The target is the Vacuole morphology and inheritance protein 14 domain-containing protein from Rozella allomycis.

Target sequence: MASEQQVLFKNLSDKLYEKRKIAAIEVERSVKDMWQNRDIAKIKQTIEYLSQEFAFSVFPNSRNGGLIGLAAVAIAMGEVIS

Starting nanobody sequence, numbered sequentially along the chain: QVQLQESGGGLVQPGGSLRLSCAASGSISSILLTGWYRQPPGKQREWVATIITGDIPVYADSVKGRFAISRDNAKNTVYLQMNDLKPEDTAVYYCNAVDDDGSSWGQGTQVTVSS

Folding the sequences together gives this model.
């Protein structure tokens, strides 16, 4: 998990809708690349990180950001596969 | 290899409900996520809902508040409870599971919402 990707994940929780939207698109693109390279380990690490650090956070904006990120992962994996 | 079998589709009136089931068999211990996708007539397949390890549900905006995804680990089955169905929900619904080896798709189940 690169530090640049951690910054991207933090932007998922930004108070500005535009920044959250851009971050979600970038998460989707990143996961599509991981899937095309069959890097399942990195995808699993991404899901675990978004779950533990964001979706289960006590902070509402972090929870929302985590769910947005996980939705982007799901979209990327379904669209690339099909 | 994971094998998936969808069931529960059918014809329903607007405002009605259906529950779809996705039963998984085979090498199921490594499943990372299971999700539902749908293909409306003449359109591309689109994401509907996913349940992730740890039972975290995520939904597409178009179904949020109307659909609920859940998992029964004892039966290795993922459910999609669809409430307040609308004509635009008409589609073939596919189950997908992703594991360490790749992903698997079911054969699909038709949902038709028509008055």

All structures and binding changes described here were predicted computationally, not measured.

## Variant 1: I56V

The change I56V shortened a side chain in the binder's CDR2 that lay against target S51, F56 and L70. It was predicted to boost binding greatly over the starting design, and the variant became the reference, the design on which further changes were made and judged.

V56 only grazed target L67 and L70, but contacts formed elsewhere: binder Y37 with target I81, binder W47 with target G78, and binder I52 with target I47. Y37 lost its hydrogen bonds to the target backbone, and W47 left target A71. The benefit probably came from this wider resettling more than from the valine's own contacts.

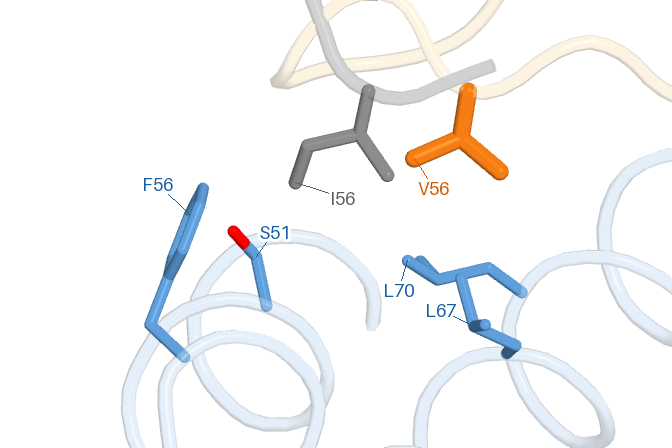
I56V, with the old side chain in gray, the new one in orange, and target S51, F56, L67 and L70 in blue. Throughout, dashed lines are the polar contacts of just the one model drawn; the discussion ignores those that don't recur across predictions.

## Variant 2: V98W

In CDR3, V98W put tryptophan in place of a valine that rested on target M77. The change was predicted to diminish binding sharply and was not kept.

W98 reached target W35, I40, I43 and M77, but the binder shifted, and its Y37, W47 and T50 lost contact with target I81, G78 and A74, respectively. The large ring may have gained local packing at the expense of the overall fit.

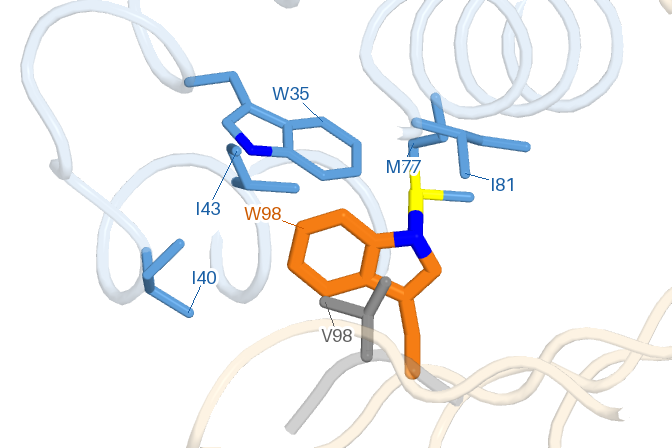
V98W beside target W35, I40, I43, M77 and I81.

## Variant 3: I52W, V58M and S103I

This variant enlarged three binder residues through I52W, V58M and S103I. I52 had contacted target I47, L70 and V73, V58 had sat against target A71, A74 and I75, and S103 had brushed target W35. Together the changes were predicted to diminish binding greatly, so the reference stood.

No reliable bound arrangement emerged, leaving the new contacts unknown. Crowding at binder positions 52 and 58 was plausible, although no single change could be blamed.

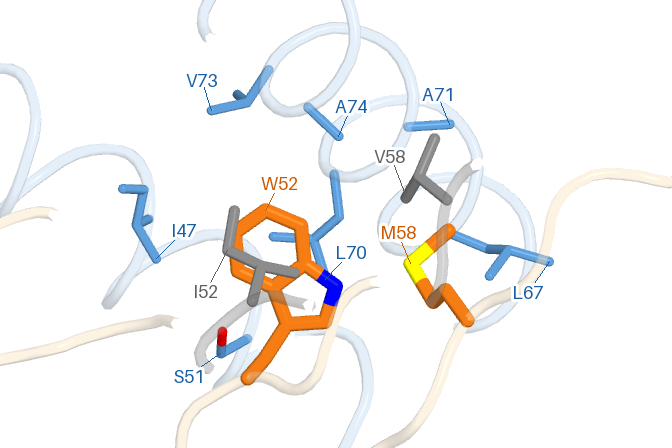
I52W and V58M among target I47, L70, A71, V73 and A74.

## Variant 4: I52N, V58I and D100Y

I52N made the binder residue facing target I47, L70 and V73 polar, while V58I added bulk beside target A71, A74 and I75. D100Y replaced an aspartate that formed a salt bridge with target K44. Predicted binding was much diminished, and all three changes were dropped.

The binder could not be placed with confidence. Burying an amide among hydrocarbons, crowding a helix and giving up a charge pair could each have contributed.

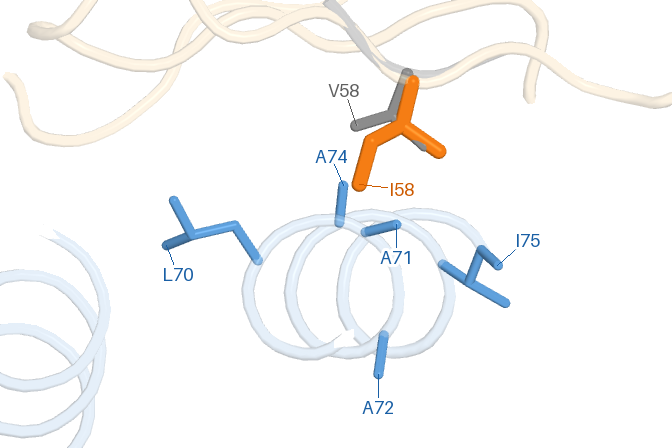
V58I, overlaid on the reference pose, near target L70, A71, A74 and I75.

## Variant 5: G102K

G102K introduced a long, positively charged side chain at a CDR3 glycine that lightly touched target I40. On its own, this change was predicted to diminish binding severely, and glycine was retained.

The modelled complex was too uncertain for contacts to explain the loss. Lysine may have been too long or unsuitably charged for this edge of the site.

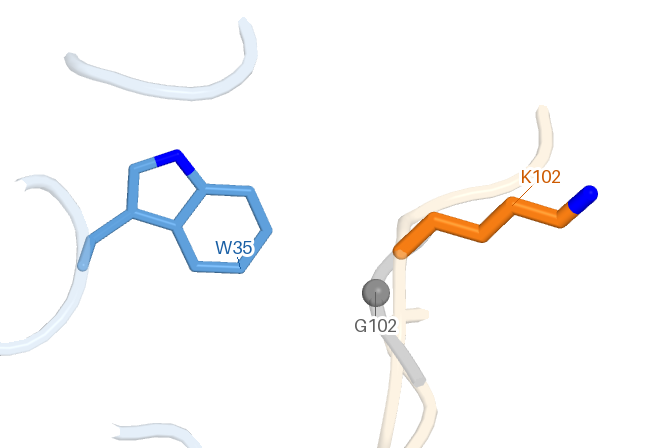
G102K with target W35.

## Variant 6: V58A

V58A trimmed the binder residue lying against target A71, A74 and I75 to a methyl group. The change was predicted to boost binding, giving a new reference that carried I56V and V58A.

A58 still met target A74 and I75. Binder V56 now reached target A71, binder V98 reached target I81, and binder Y37 regained its hydrogen bond to the backbone of target G78. Alanines give a helix a flat face, and a smaller partner probably let the binder settle more closely against it.

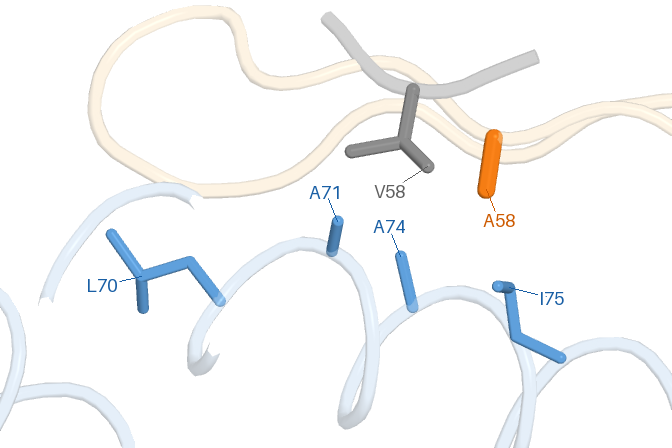
V58A facing target L70, A71, A74 and I75.

## Variant 7: A58M

At the same position, A58M exchanged the alanine on target A74 and I75 for a long, flexible methionine. The prediction was for greatly diminished binding, so alanine stayed.

There was no trustworthy pose to inspect. Still, alanine had outperformed both valine and methionine as single changes, which suggested that space limited this position and extra hydrophobic surface did not compensate.

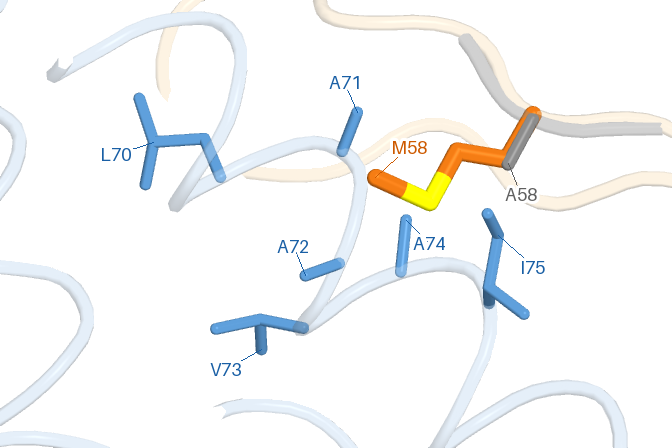
A58M, superimposed on the reference pose, alongside target residues L70 to I75.

## Variant 8: I52L, G54V and D100E

I52L rebranched the binder side chain contacting target I47, V73 and A74. G54V added a side chain where there had been no consistent contact, and D100E lengthened the acid paired with target K44. The set was predicted to boost binding, and all three changes entered the reference.

L52 lay against target L70 and A74, and V54 covered target I47 and L70. E100 lost the salt bridge and only skimmed target I40. Broader hydrophobic coverage by CDR2 may have outweighed the lost charge pair, but the individual contributions were not separated.

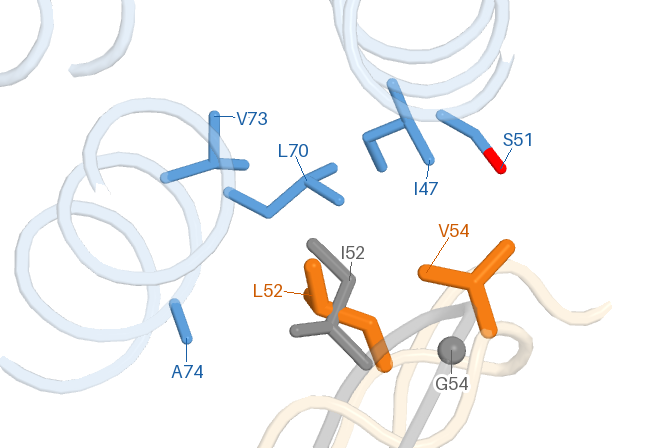
I52L and G54V with target I47, S51, L70, V73 and A74.

## Variant 9: L52Y, A58S and N96I

Here L52Y and A58S were combined with N96I. Binder L52 had touched target L70 and A74, A58 had touched target A74 and I75, and N96 had just reached target I81. This combination was predicted to diminish binding strongly and was set aside.

Y52 contacted target I47 and L70 and hydrogen-bonded to the L70 backbone, S58 met target A71, and I96 met target I81. However, the binder moved, separating its Y37 from target I81 and S82 and its W47 from target G78. The new interactions apparently did not repay the disturbed framework packing.

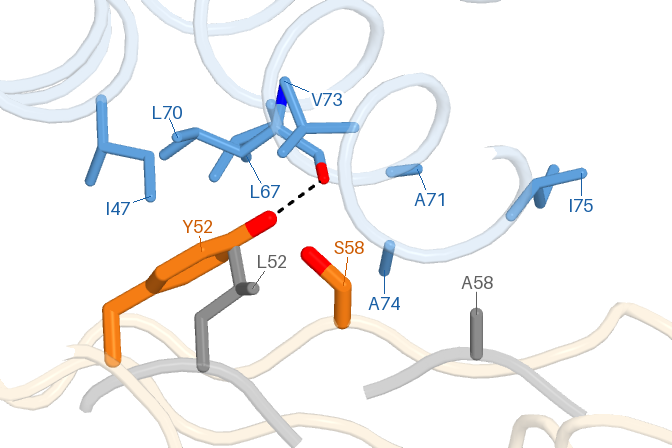
L52Y and A58S near target I47, L70, A71, A74 and I75.

## Variant 10: G102N

G102N placed a small, neutral amide at the binder glycine that grazed target W35 and I40. Predicted binding was essentially unchanged, and the reference kept glycine.

N102 made only slight contact with target I40. Glycine thus appeared dispensable, and the earlier loss with lysine more likely reflected that residue's length or charge.

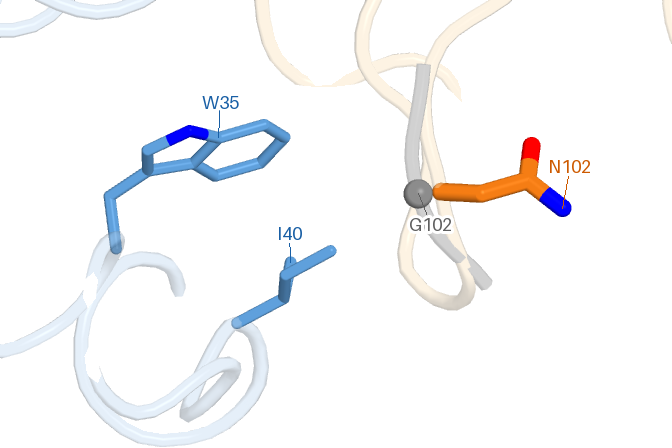
G102N next to target W35 and I40.

## Variant 11: L33P, L52F and V98F

L33P altered a CDR1 leucine resting on target M77. L52F and V98F put aromatic rings at binder positions facing target L70 and A74, and target W35 and M77, respectively. Binding was predicted to diminish steeply, and none of the changes was carried forward.

P33 met target I47, F52 spread over target I47, L70, V73 and A74, and F98 touched target W35, M77 and I81. Despite further gains by binder I31, binder Y37 lost its hydrogen bond to target G78 and its contact with S82. The rings may have displaced the framework, or proline may have reshaped CDR1.

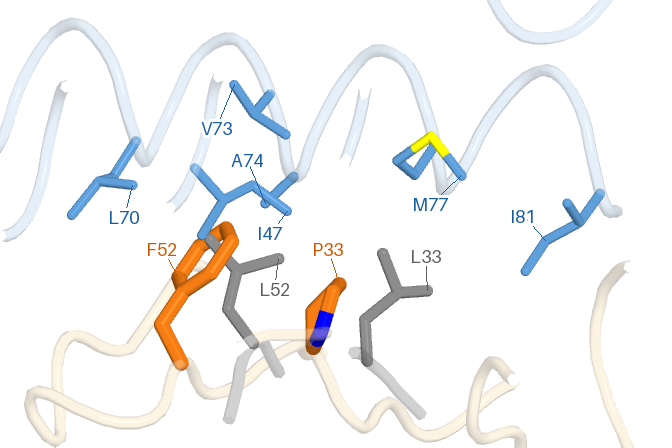
L52F and L33P with target I47, L70, V73, A74, M77 and I81.

## Variant 12: V56I

V56I restored the starting residue where the binder's valine lay against target L67, L70 and A71. The reversal was predicted to leave binding about the same, and valine remained.

I56 contacted the same target residues. Valine's large early advantage therefore seemed to depend on context: once neighboring positions had changed, either side chain could fit.

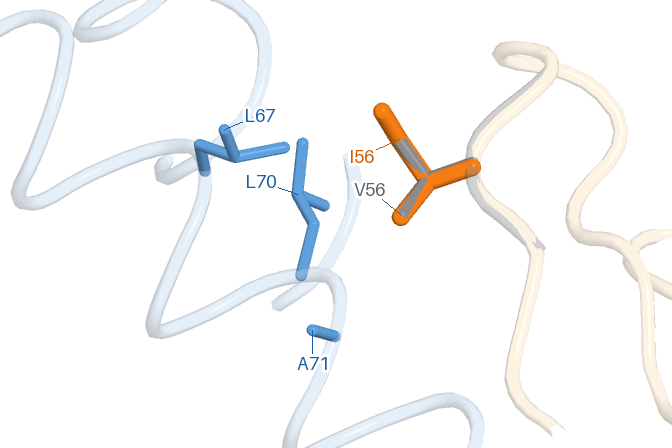
V56I against target L67, L70 and A71.

## Variant 13: L52R

L52R substituted arginine for the binder leucine on target L70 and A74. It was predicted to diminish binding greatly, leaving the reference as it was.

No dependable pose was found. The likely difficulty was burying a long, charged side chain on a hydrophobic patch that offered nothing to replace its surrounding water.

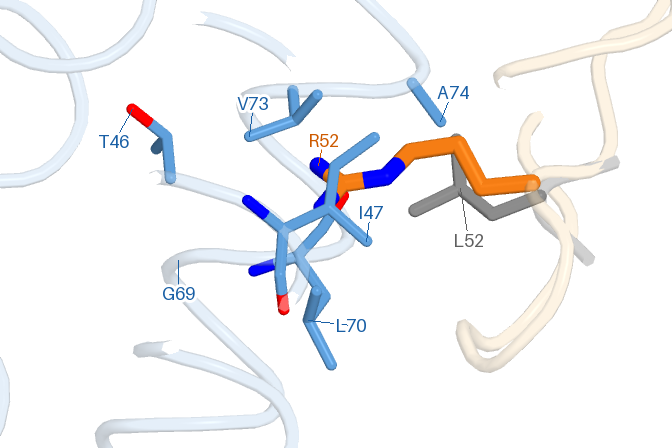
L52R, laid onto the reference pose, among target I47, L70, V73 and A74.

## Variant 14: V54L, E100W and S103M

V54L extended the binder residue covering target I47 and L70. E100W and S103M introduced large hydrophobic groups at positions that had brushed target I40 and W35, respectively. Modelled binding was heavily diminished, and the variant was discarded.

L54 contacted target S51 and F56 instead, W100 met target A41 and K44, and M103 met target W35 and I81. Binder V98 lost target M77. Central packing may have been traded for less useful contacts around the rim.

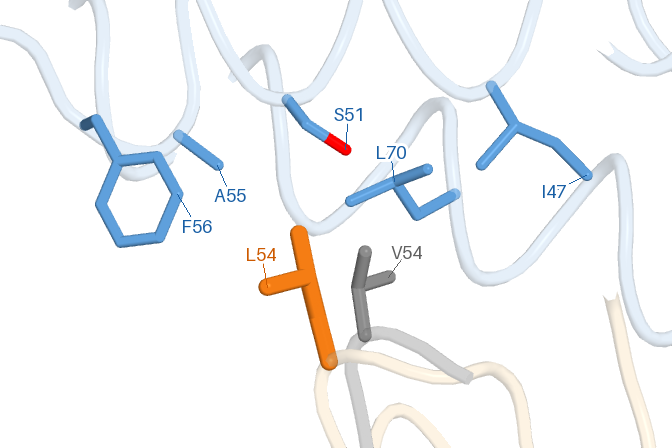
V54L with target I47, S51, A55, F56 and L70.

## Variant 15: N96S

N96S shortened a polar CDR3 residue in glancing contact with target I81. The change made little difference to predicted binding and was not adopted.

S96 touched target I81 just as lightly, suggesting that neither small polar residue contributed much to the interface.

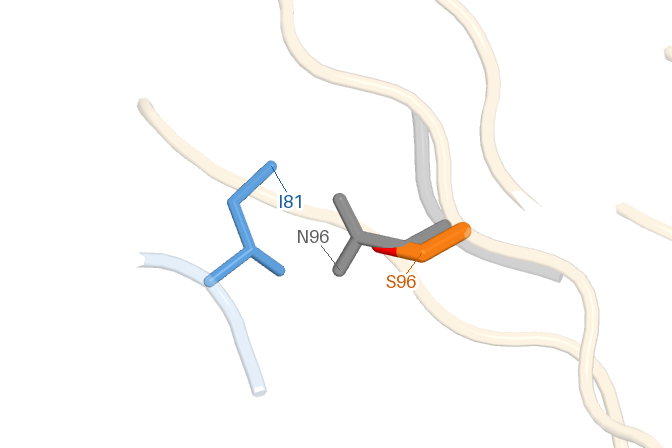
N96S beside target I81.

## Variant 16: T50V

T50V swapped a hydroxyl for a methyl group on the binder residue next to target A74. Binding was predicted to hold roughly steady, and threonine stayed in the reference.

V50 kept target A74 and also reached G78. Threonine and valine are nearly the same shape, which probably mattered more here than polarity.

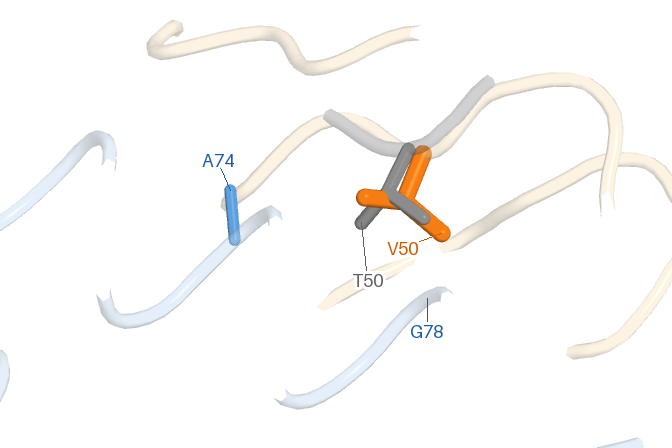
T50V opposite target A74 and G78.

## Variant 17: T50V, V56S and N96Q

T50V, beside target A74, was now joined by V56S and N96Q. Binder V56 had covered target L67, L70 and A71, whereas N96 had only grazed target I81. The trio was predicted to diminish binding greatly and was not retained.

The binder's placement was too uncertain to assign contacts. Since T50V alone had been neutral, the loss of a hydrophobic side chain at binder position 56 was a reasonable suspect, though N96Q or the combination could not be excluded.

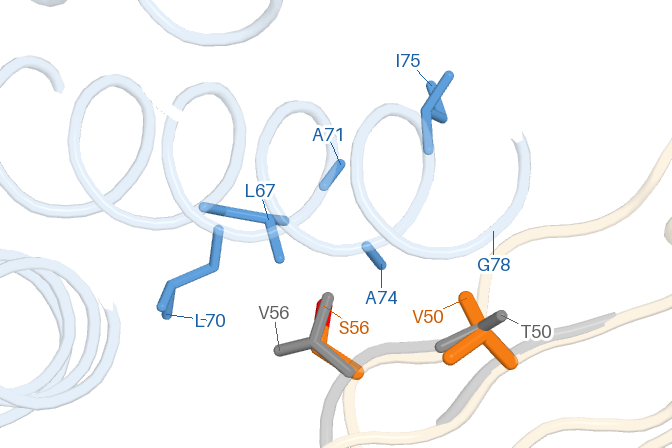
V56S and T50V, overlaid on the reference pose, with target L67, L70, A71, A74, I75 and G78.

## What the predictions favored

The best design was variant 8, carrying I52L, G54V, I56V, V58A and D100E. Together these changes were predicted to boost binding greatly over the start, and the interface was modelled with confidence.

Final nanobody sequence: QVQLQESGGGLVQPGGSLRLSCAASGSISSILLTGWYRQPPGKQREWVATILTVDVPAYADSVKGRFAISRDNAKNTVYLQMNDLKPEDTAVYYCNAVDEDGSSWGQGTQVTVSS

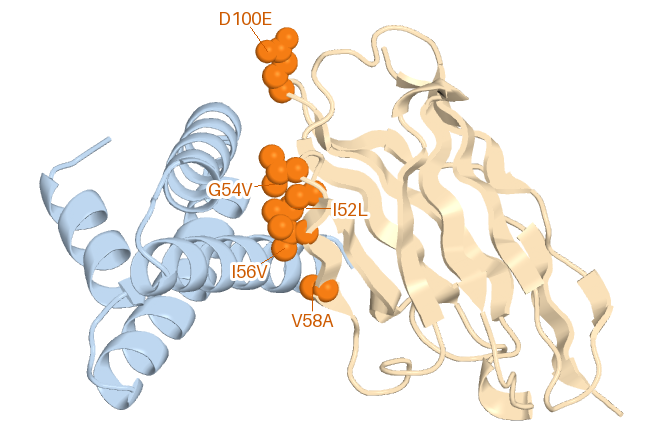
The whole final complex, with the target in pale blue, the binder in pale orange and the side chains that differ from the start as orange spheres.

The predictions favored a compact, largely aliphatic CDR2 against the helical surface formed by target I47, L67, L70, A71, A74 and I75. On the binder, this meant leucine at 52 together with valine at 54, valine or, in that setting, isoleucine at 56, a small alanine at 58, and threonine or valine at 50.

Framework aromatics carried the adjoining surface. Binder Y37 hydrogen-bonded to the backbone of target G78 and contacted I81 and S82, binder W47 lay on target I75, G78 and E79, and binder W105 met target I81. Aliphatic binder residues completed the site, with L32 on target K44, L33 on target M77, and V98 on target W35 and M77. The best design did without the salt bridge from binder position 100.

The predictions argued against arginine at binder position 52, methionine at 58, tryptophan at 98 and lysine at 102. Aromatics or asparagine at 52 and serine at 56 also fared poorly, but were tried only alongside other changes. Overall, the predictions favored modest hydrophobic side chains that covered the target's helices while leaving the framework seated.